# Designing a minibinder against the Thil AANH domain-containing protein

The target was the Thil AANH domain-containing protein, possibly a single domain of it.

Target sequence: MTKKALLLLSGGFDSAVAYNLLKDNLDIIAIHFDSSKLTGDDALKKVKILQKKLKIKKLIIAPFTNVQVETSKKTEHSLFYVITRRIMYKIAESIAKKENCDFLITGENLAQVSSQTLPNMSIITKSLKMEILRPLLCNDKIEIINISKKIKTYDICSGPELCSILGPKHPVTKANLSIIEQQETNLNINKLIKESVDNIF

Starting binder sequence: SLIFALAIVTKALVLLAEQPGIEEAERTLRRLFKAAQNNTMESDTLISEIRDLVDELKRIASGDPELLEQVEQIAERVERAIEEAQQ

Co-folded model of the target and the binder:
Amino acid sequence: MTKKALLLLSGGFDSAVAYNLLKDNLDIIAIHFDSSKLTGDDALKKVKILQKKLKIKKLIIAPFTNVQVETSKKTEHSLFYVITRRIMYKIAESIAKKENCDFLITGENLAQVSSQTLPNMSIITKSLKMEILRPLLCNDKIEIINISKKIKTYDICSGPELCSILGPKHPVTKANLSIIEQQETNLNINKLIKESVDNIF
Amino acid sequence: SLIFALAIVTKALVLLAEQPGIEEAERTLRRLFKAAQNNTMESDTLISEIRDLVDELKRIASGDPELLEQVEQIAERVERAIEEAQQ
Repeated sequence: MTKKALLLLSGGFDSAVAYNLLKDNLDIIAIHFDSSKLTGDDALKKVKILQKKLKIKKLIIAPFTNVQVETSKKTEHSLFYVITRRIMYKIAESIAKKENCDFLITGENLAQVSSQTLPNMSIITKSLKMEILRPLLCNDKIEIINISKKIKTYDICSGPELCSILGPKHPVTKANLSIIEQQETNLNINKLIKESVDNIF
Repeated sequence: SLIFALAIVTKALVLLAEQPGIEEAERTLRRLFKAAQNNTMESDTLISEIRDLVDELKRIASGDPELLEQVEQIAERVERAIEEAQQ
């Protein structure tokens, strides 16, 4: 019996390549966290094109703008990436359970500069019970791009997107869990999760 | 394929992120992923290398019983993934 997984699909190169690496081992459906109220529809358009190109049988869209806005307003902004990812992955876990998935899949890798670090990934993972598969964790950027060209997702992913203006100029590279948890007391996390889950489409 | 087994091993790397010795395990995992993705290593050799890496991750975890228990659970899932790839 093939196990199910929920892939966190963005308009970037990494998540499509992560799908390709695991598609023969797992029954994969996708979720996209939509911020189009802040950034316009370019990312959402890319993700819908990627769904068709990769033949992903189900794509779930979860609204995420309010998580980003509330985190930006109410927490230390250098921690924005870690805090929003902890909330994002809890939303993904809730939906993955409803979809009978055993795993989450991300395109996270250590080739990125700034906040995608092993310590930060550890802190994000500790907030979850569900297992996260990171098939690109050790890949470099050139390898990911070469695969993206081979599977013909490169041109789709390289199109224009607006940058998020809410991210910090100087994100933390090694977050402290106690500080993260203290900052999270400034948010109504359960309400943020419920709002996203209840408004998927 | 053994890529799924290697993806499961990445959980141990994330779990042990702050433990001494994790940098060498990361380098080994990177080498094995490349070998699996590029088909540059015989299956039996790659399996042996994965098992050696899992044993090293257990040694890294051995000073903390809770971490060791979690790594042992990961190791069991890695073995099941290896068996599936051999079918």

All structures and binding effects here were computed, not measured in experiments.

## The start of helix 1

The first round tested F4E. The binder's Phe4 lay against the target's Leu22, Asn25, Leu26, Phe103 and Leu133. When we introduced the mutation, what we saw was far looser predicted binding. Glu4 could not be placed reliably in the structure. The likely problem was that a carboxylate is costly to pull out of water, and this mostly hydrophobic patch offered little in return.

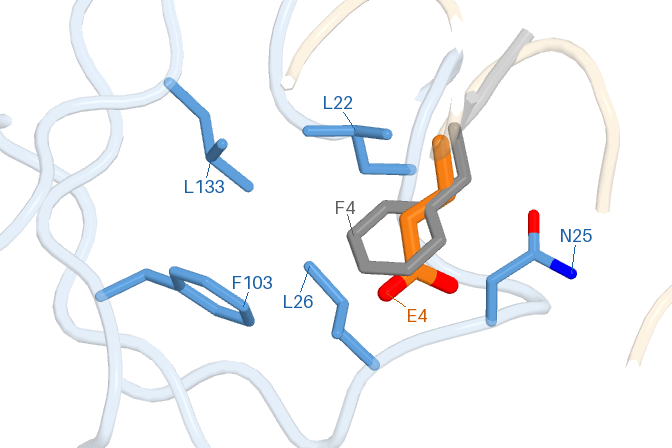
F4E, with the old side chain in gray, the new one in orange, and target residues Leu22, Asn25, Leu26, Phe103 and Leu133 in blue. Each close-up shows one of several predicted models, with close polar atoms joined by dashes; only those that persist from model to model count as bonds in the text.

The next round replaced the same ring with a branched hydrocarbon. F4I, compared with the starting design, was predicted to reduce affinity. Ile4 reached only the target's Asn25 and Leu26. The binder's Gln37 picked up target Leu21, but its Ile3, Ala7 and Val14 lost contact with target Leu21, Pro135 and Arg134, respectively. Hydrophobicity alone was apparently not enough, and the new shape may have shifted how the helix sat.

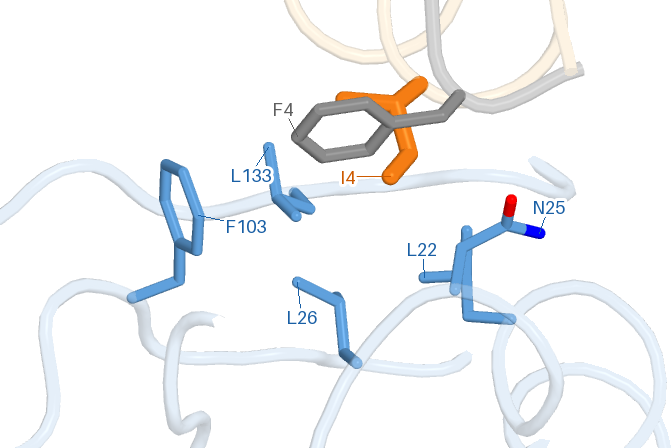
F4I beside the target's Leu22, Asn25, Leu26, Phe103 and Leu133.

F4D put a short acidic side chain where Phe4 had met the leucine-rich patch. Modelled in complex with the target, this variant was seemingly a much weaker binder. Asp4 only grazed target Asn25, while binder Ile3 lost target Leu21, and binder Ala7 and Phe33 both lost target Pro135. As with glutamate, the likely cost was a charge in place of nonpolar packing.

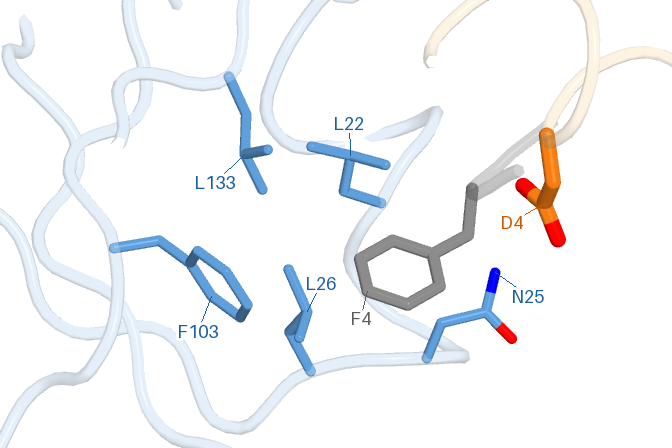
F4D with target residues Leu22, Asn25, Leu26, Phe103 and Leu133.

F4T offered that patch a small, uncharged, polar residue instead of the ring. Following the mutation, computed binding was sharply reduced. Thr4 just brushed the target's Leu22 and Asn25. Binder Thr10 gained target Arg134, and binder Gln37 replaced Ile3 against target Leu21. Threonine was probably too small and polar to cover the patch.

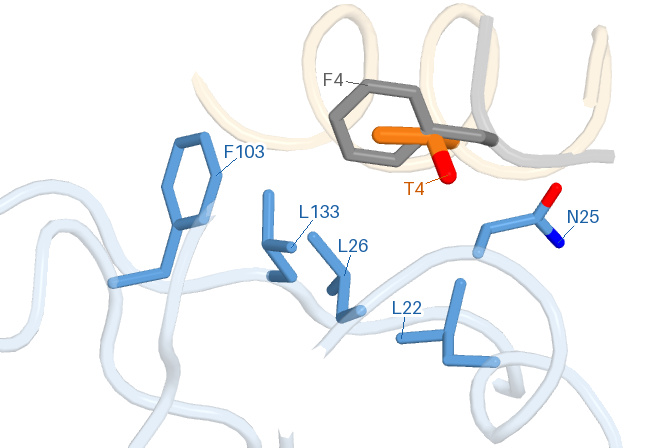
F4T and the target's Leu22, Asn25, Leu26, Phe103 and Leu133.

F4L exchanged the same ring for leucine. Once it was introduced, the predicted interaction persisted at about the same strength, and Phe4 was retained. Like isoleucine, Leu4 rested only on target Asn25 and Leu26. This time, however, no contacts were lost elsewhere, and binder Thr10 and Gln37 gained target Arg134 and Leu21, respectively. Leucine branches farther from the backbone than isoleucine, as phenylalanine does, which may have suited the helix better.

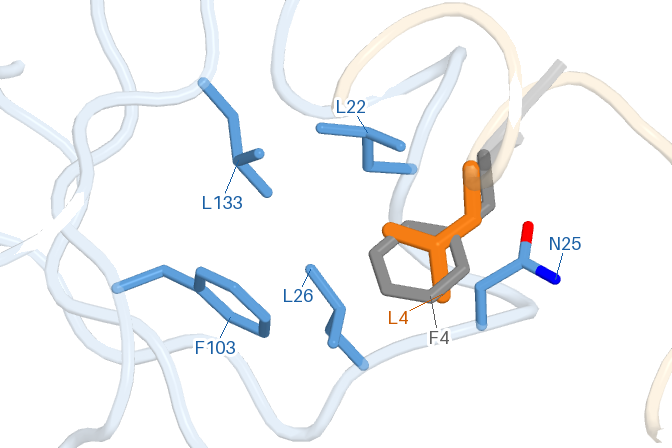
F4L next to target residues Leu22, Asn25, Leu26, Phe103 and Leu133.

## Around the target's Cys138 and Ser122

R30W changed helix 2, where the binder's Arg30 leaned on target Cys138 and hydrogen-bonded to its backbone. With tryptophan introduced, what we saw was looser predicted binding than for the starting design. Trp30 kept both interactions, and binder Thr10 gained target Arg134, so the contacts did not explain the drop. Losing a positive charge near the target's Asp140 was one possible cause.

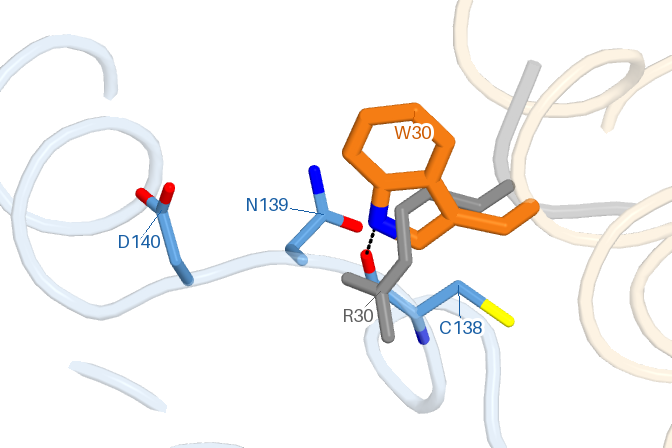
R30W with the target's Cys138, Asn139 and Asp140.

V14I enlarged the binder's Val14, which sat against target Met121, Ser122 and Arg134 and made a backbone hydrogen bond to Ser122. Compared with the starting design, it was predicted to preserve affinity, and it was not carried forward. Ile14 kept those neighbours and added target Leu137, but lacked the hydrogen bond. Binder Gln37 also reached target Leu21. The gains and the loss may have cancelled.

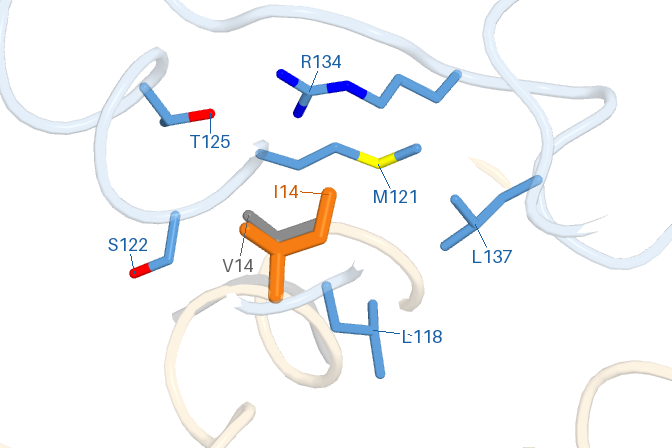
V14I among target residues Leu118, Met121, Ser122, Thr125, Arg134 and Leu137.

L15Y altered the binder's Leu15, which only skimmed target Ser122. In the modelled complex, the variant appeared to be a weaker binder, so leucine stayed. Tyr15 skimmed Ser122 in the same way, leaving no explanation in the contacts. Tyrosine's lower helix propensity might have contributed.

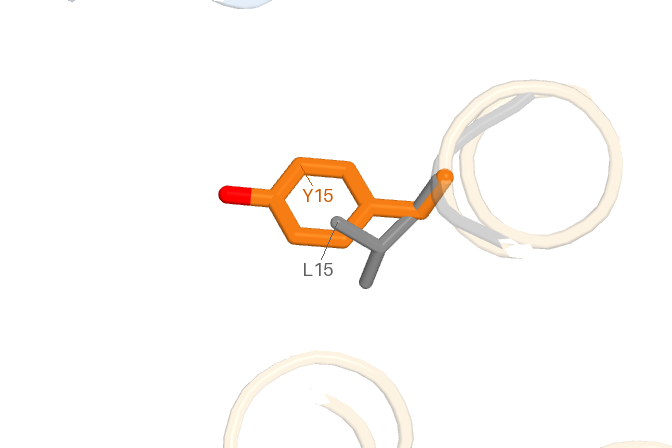
L15Y, with no target residue near enough to be drawn.

E26Q removed the charge from the binder's Glu26, which rested on target Leu110. Following the mutation, predicted binding was enhanced, and this became the best design so far. Gln26 still met Leu110, and binder Gln37 gained target Leu21, although that contact had also appeared in variants that did not improve. More plausibly, a neutral amide was easier to accommodate beside a leucine than a carboxylate was.

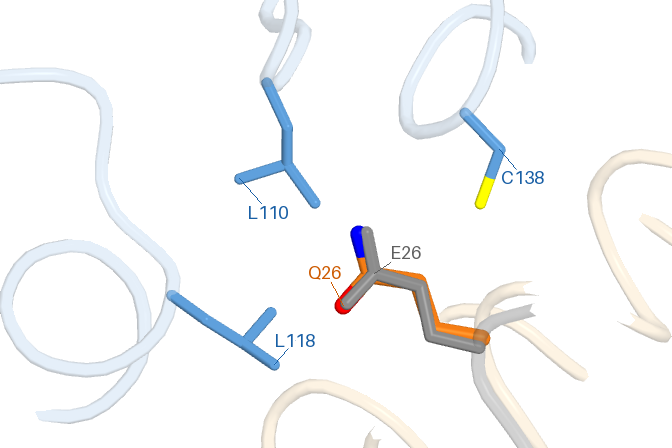
E26Q beside the target's Leu110, Leu118 and Cys138.

R30W was then tried on the design carrying E26Q. Here the binder's Arg30 formed salt bridges with target Asp140 and Glu143, besides its interactions with target Cys138. Once tryptophan was introduced, the computed interaction weakened greatly. Trp30 retained the packing and backbone hydrogen bond at Cys138, but could not pair with the acids. That may be why the same mutation cost more than it had earlier.

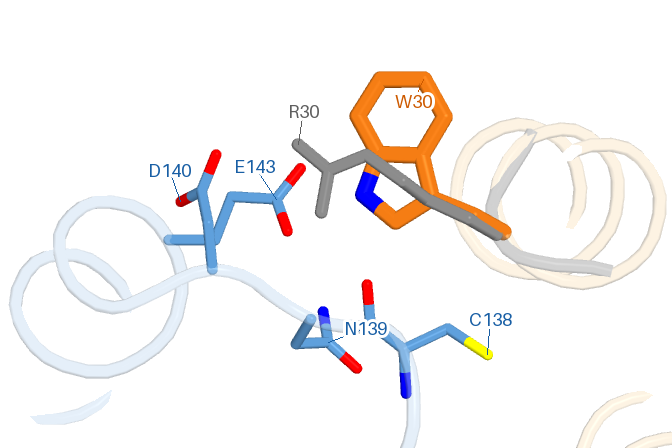
R30W with target residues Cys138, Asn139, Asp140 and Glu143.

R30N replaced that salt-bridging arginine with a short, neutral amide. When we introduced it, predicted binding was far looser than for the best design so far. Asn30 still touched target Cys138, but made neither the hydrogen bond nor the salt bridges. Together with tryptophan, this suggested that the position needed arginine's reach and positive charge.

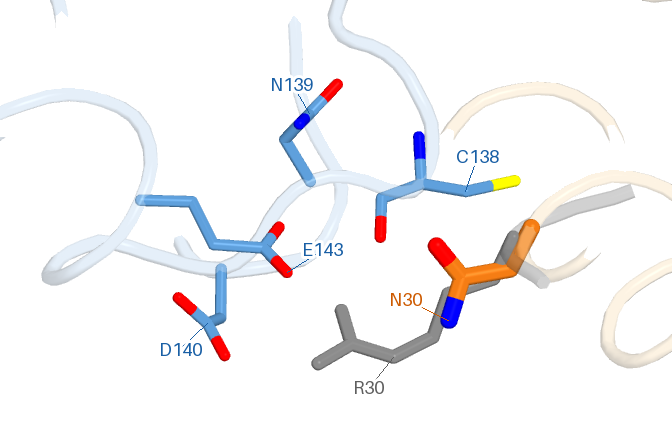
R30N near the target's Cys138, Asn139, Asp140 and Glu143.

## The target's Glu131 to Pro135 loop and its surroundings

I8A shortened the binder's Ile8, which made only glancing contact with target Glu131 and Leu133. Compared with the best design so far, it was predicted to reduce affinity. Ala8 grazed only Glu131, against which binder Arg77 now also packed. Even a peripheral isoleucine may have helped shield Leu133 from water, though such light contacts gave little to go on.

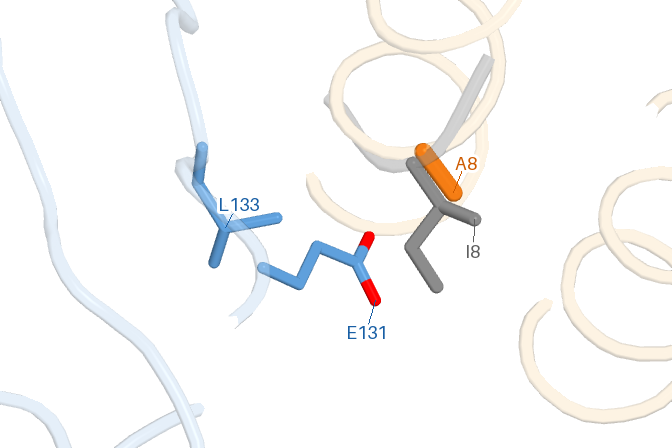
I8A with target residues Glu131 and Leu133.

F33M replaced the binder's Phe33, a helix 2 ring lying on target Pro135. Modelled with the target, the variant was seemingly a stronger binder, making E26Q+F33M the best design so far. Met33 lay on the same proline, so no new partner accounted for the gain. A flexible hydrophobic chain may simply have fitted there more comfortably than a rigid ring.

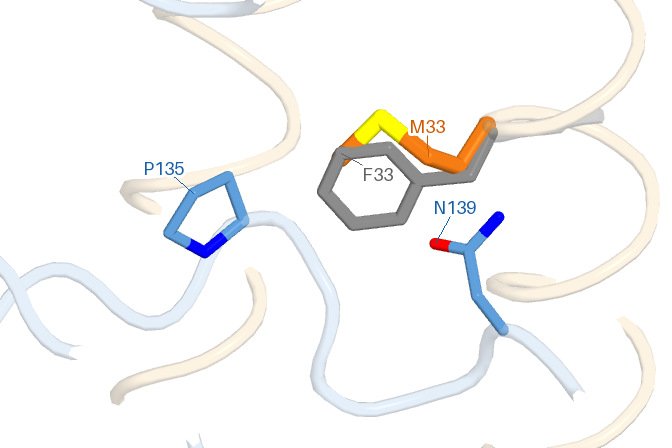
F33M beside the target's Pro135 and Asn139.

R80E reversed the charge of the binder's Arg80, a helix 4 residue with no consistent target contact. Following the mutation, predicted binding was essentially unaltered, and arginine was kept. Glu80 found no lasting partner either, so the position was probably too far outside the interface for its charge to matter.

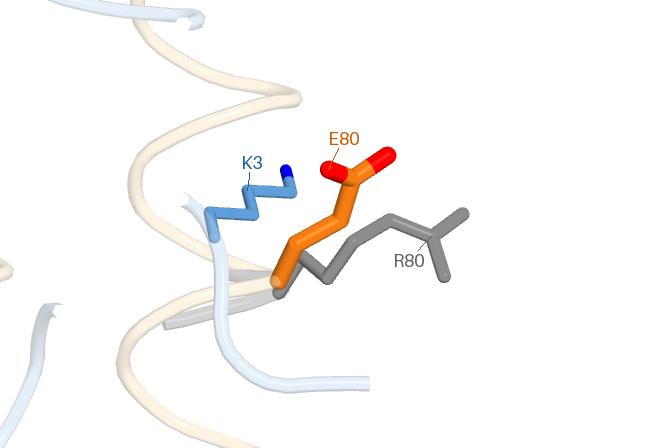
R80E with the target's Lys3.

F4Y added a hydroxyl to the binder's Phe4, still seated on target Leu22, Asn25, Leu26, Phe103 and Leu133. Once it was introduced, the modelled interaction stayed about as strong, and the mutation was not kept. Tyr4 met Leu22, Asn25 and Leu26, but no longer Phe103 or Leu133. As with leucine, a sizeable nonpolar surface of suitable shape seemed sufficient without reaching the whole patch.

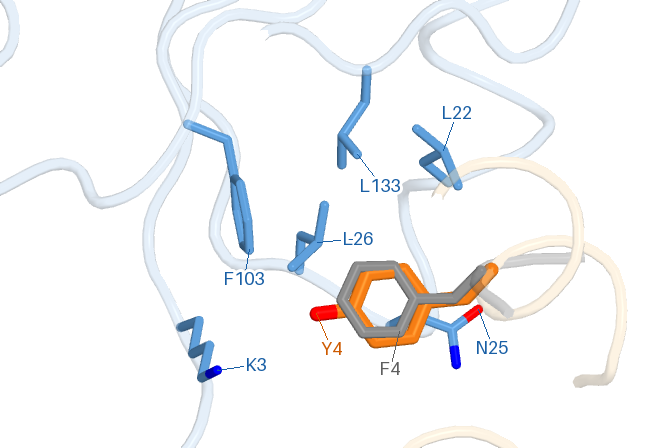
F4Y among target residues Lys3, Leu22, Asn25, Leu26, Phe103 and Leu133.

K11H changed the binder's Lys11, which lay against target Glu131 from the middle of helix 1. When we introduced histidine, what we saw was tighter predicted binding, and K11H+E26Q+F33M became the best design so far. His11 kept the Glu131 contact and hydrogen-bonded to the backbone of target Ile132.

Nearby, binder Ala7 gained target Leu22, binder Ile8 settled on target Leu133, and binder Thr10 hydrogen-bonded to the backbone of target Arg134, although binder Leu13 lost target Leu137. The compact imidazole probably helped seat the helix against the loop's available backbone groups.

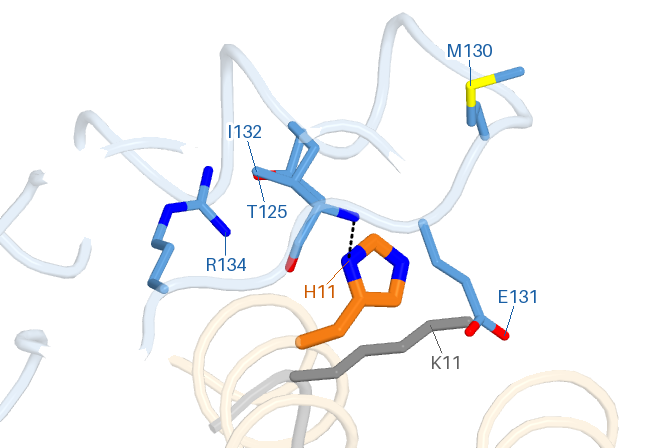
K11H with the target's Thr125, Met130, Glu131, Ile132 and Arg134.

E18W replaced Glu18, a binder loop residue that formed a salt bridge with target Lys174. Compared with the best design so far, it was expected to preserve affinity, and glutamate stayed. Trp18 lay against target Pro119 and Lys174, so new packing may have roughly repaid the lost charge pair.

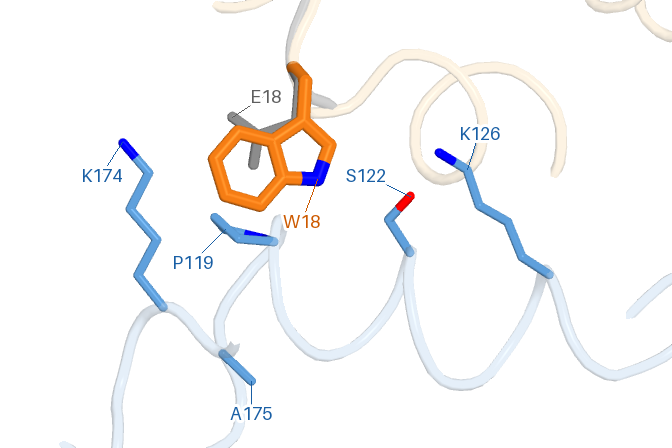
E18W near target residues Pro119, Ser122, Lys126, Lys174 and Ala175.

H11N replaced the binder's His11, which touched target Glu131 and bonded to the backbone of target Ile132. Following the mutation, computed binding was reduced. Asn11 packed against Glu131 and hydrogen-bonded to it, but the Ile132 bond was gone. Binder Ala7, Ile8 and Val14 also lost target Leu22, Leu133 and Thr125, respectively. Histidine's shape and its particular partner apparently mattered more than simply having a hydrogen bond.

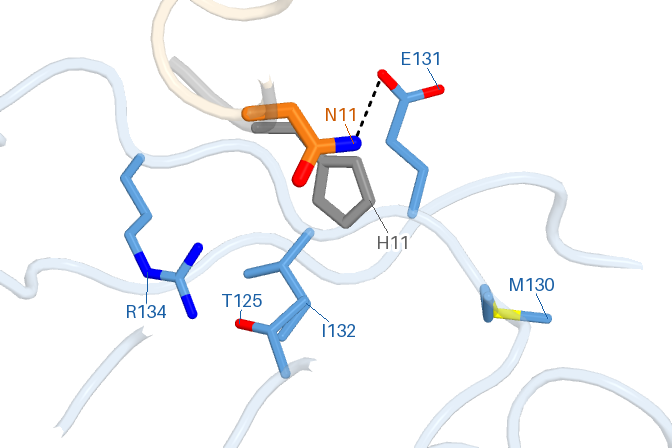
H11N beside the target's Thr125, Met130, Glu131, Ile132 and Arg134.

## The interface as a whole

The best design overall carried K11H+E26Q+F33M. It was predicted to bind far better than the starting design, with a confidently modelled interface.

Final binder sequence: SLIFALAIVTHALVLLAEQPGIEEAQRTLRRLMKAAQNNTMESDTLISEIRDLVDELKRIASGDPELLEQVEQIAERVERAIEEAQQ

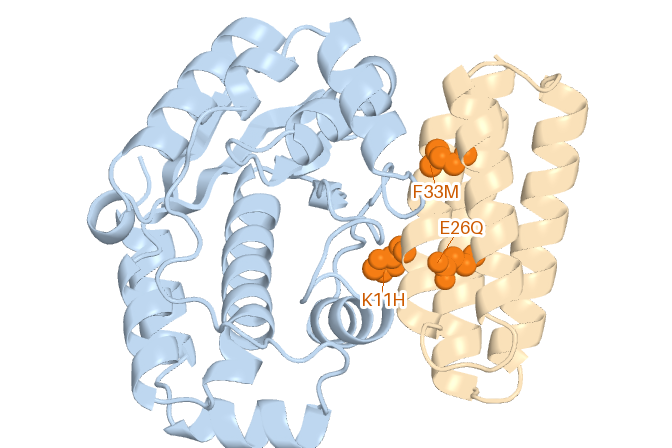
The whole final complex, with the target in pale blue, the binder in pale orange, and side chains that differ from the start as orange spheres.

Binder helices 1 and 2 carried most of the interface. On helix 1, the predictions favored a large hydrophobic residue at position 4 for the target's leucine-rich patch, with phenylalanine, leucine and tyrosine about equal. They favored histidine at 11, within reach of the target's Ile132 backbone, and accepted valine or isoleucine at 14. On helix 2, they favored neutral glutamine at 26 beside target Leu110, arginine at 30 for target Cys138, Asp140 and Glu143, and flexible methionine at 33 on target Pro135.

The predictions argued most strongly against acids or threonine at binder position 4, and against giving up Arg30's salt bridges. Isoleucine at 4, alanine at 8, asparagine in place of His11 and tyrosine at 15 were also disfavored, while the mutations tried at 18 and 80 made little difference.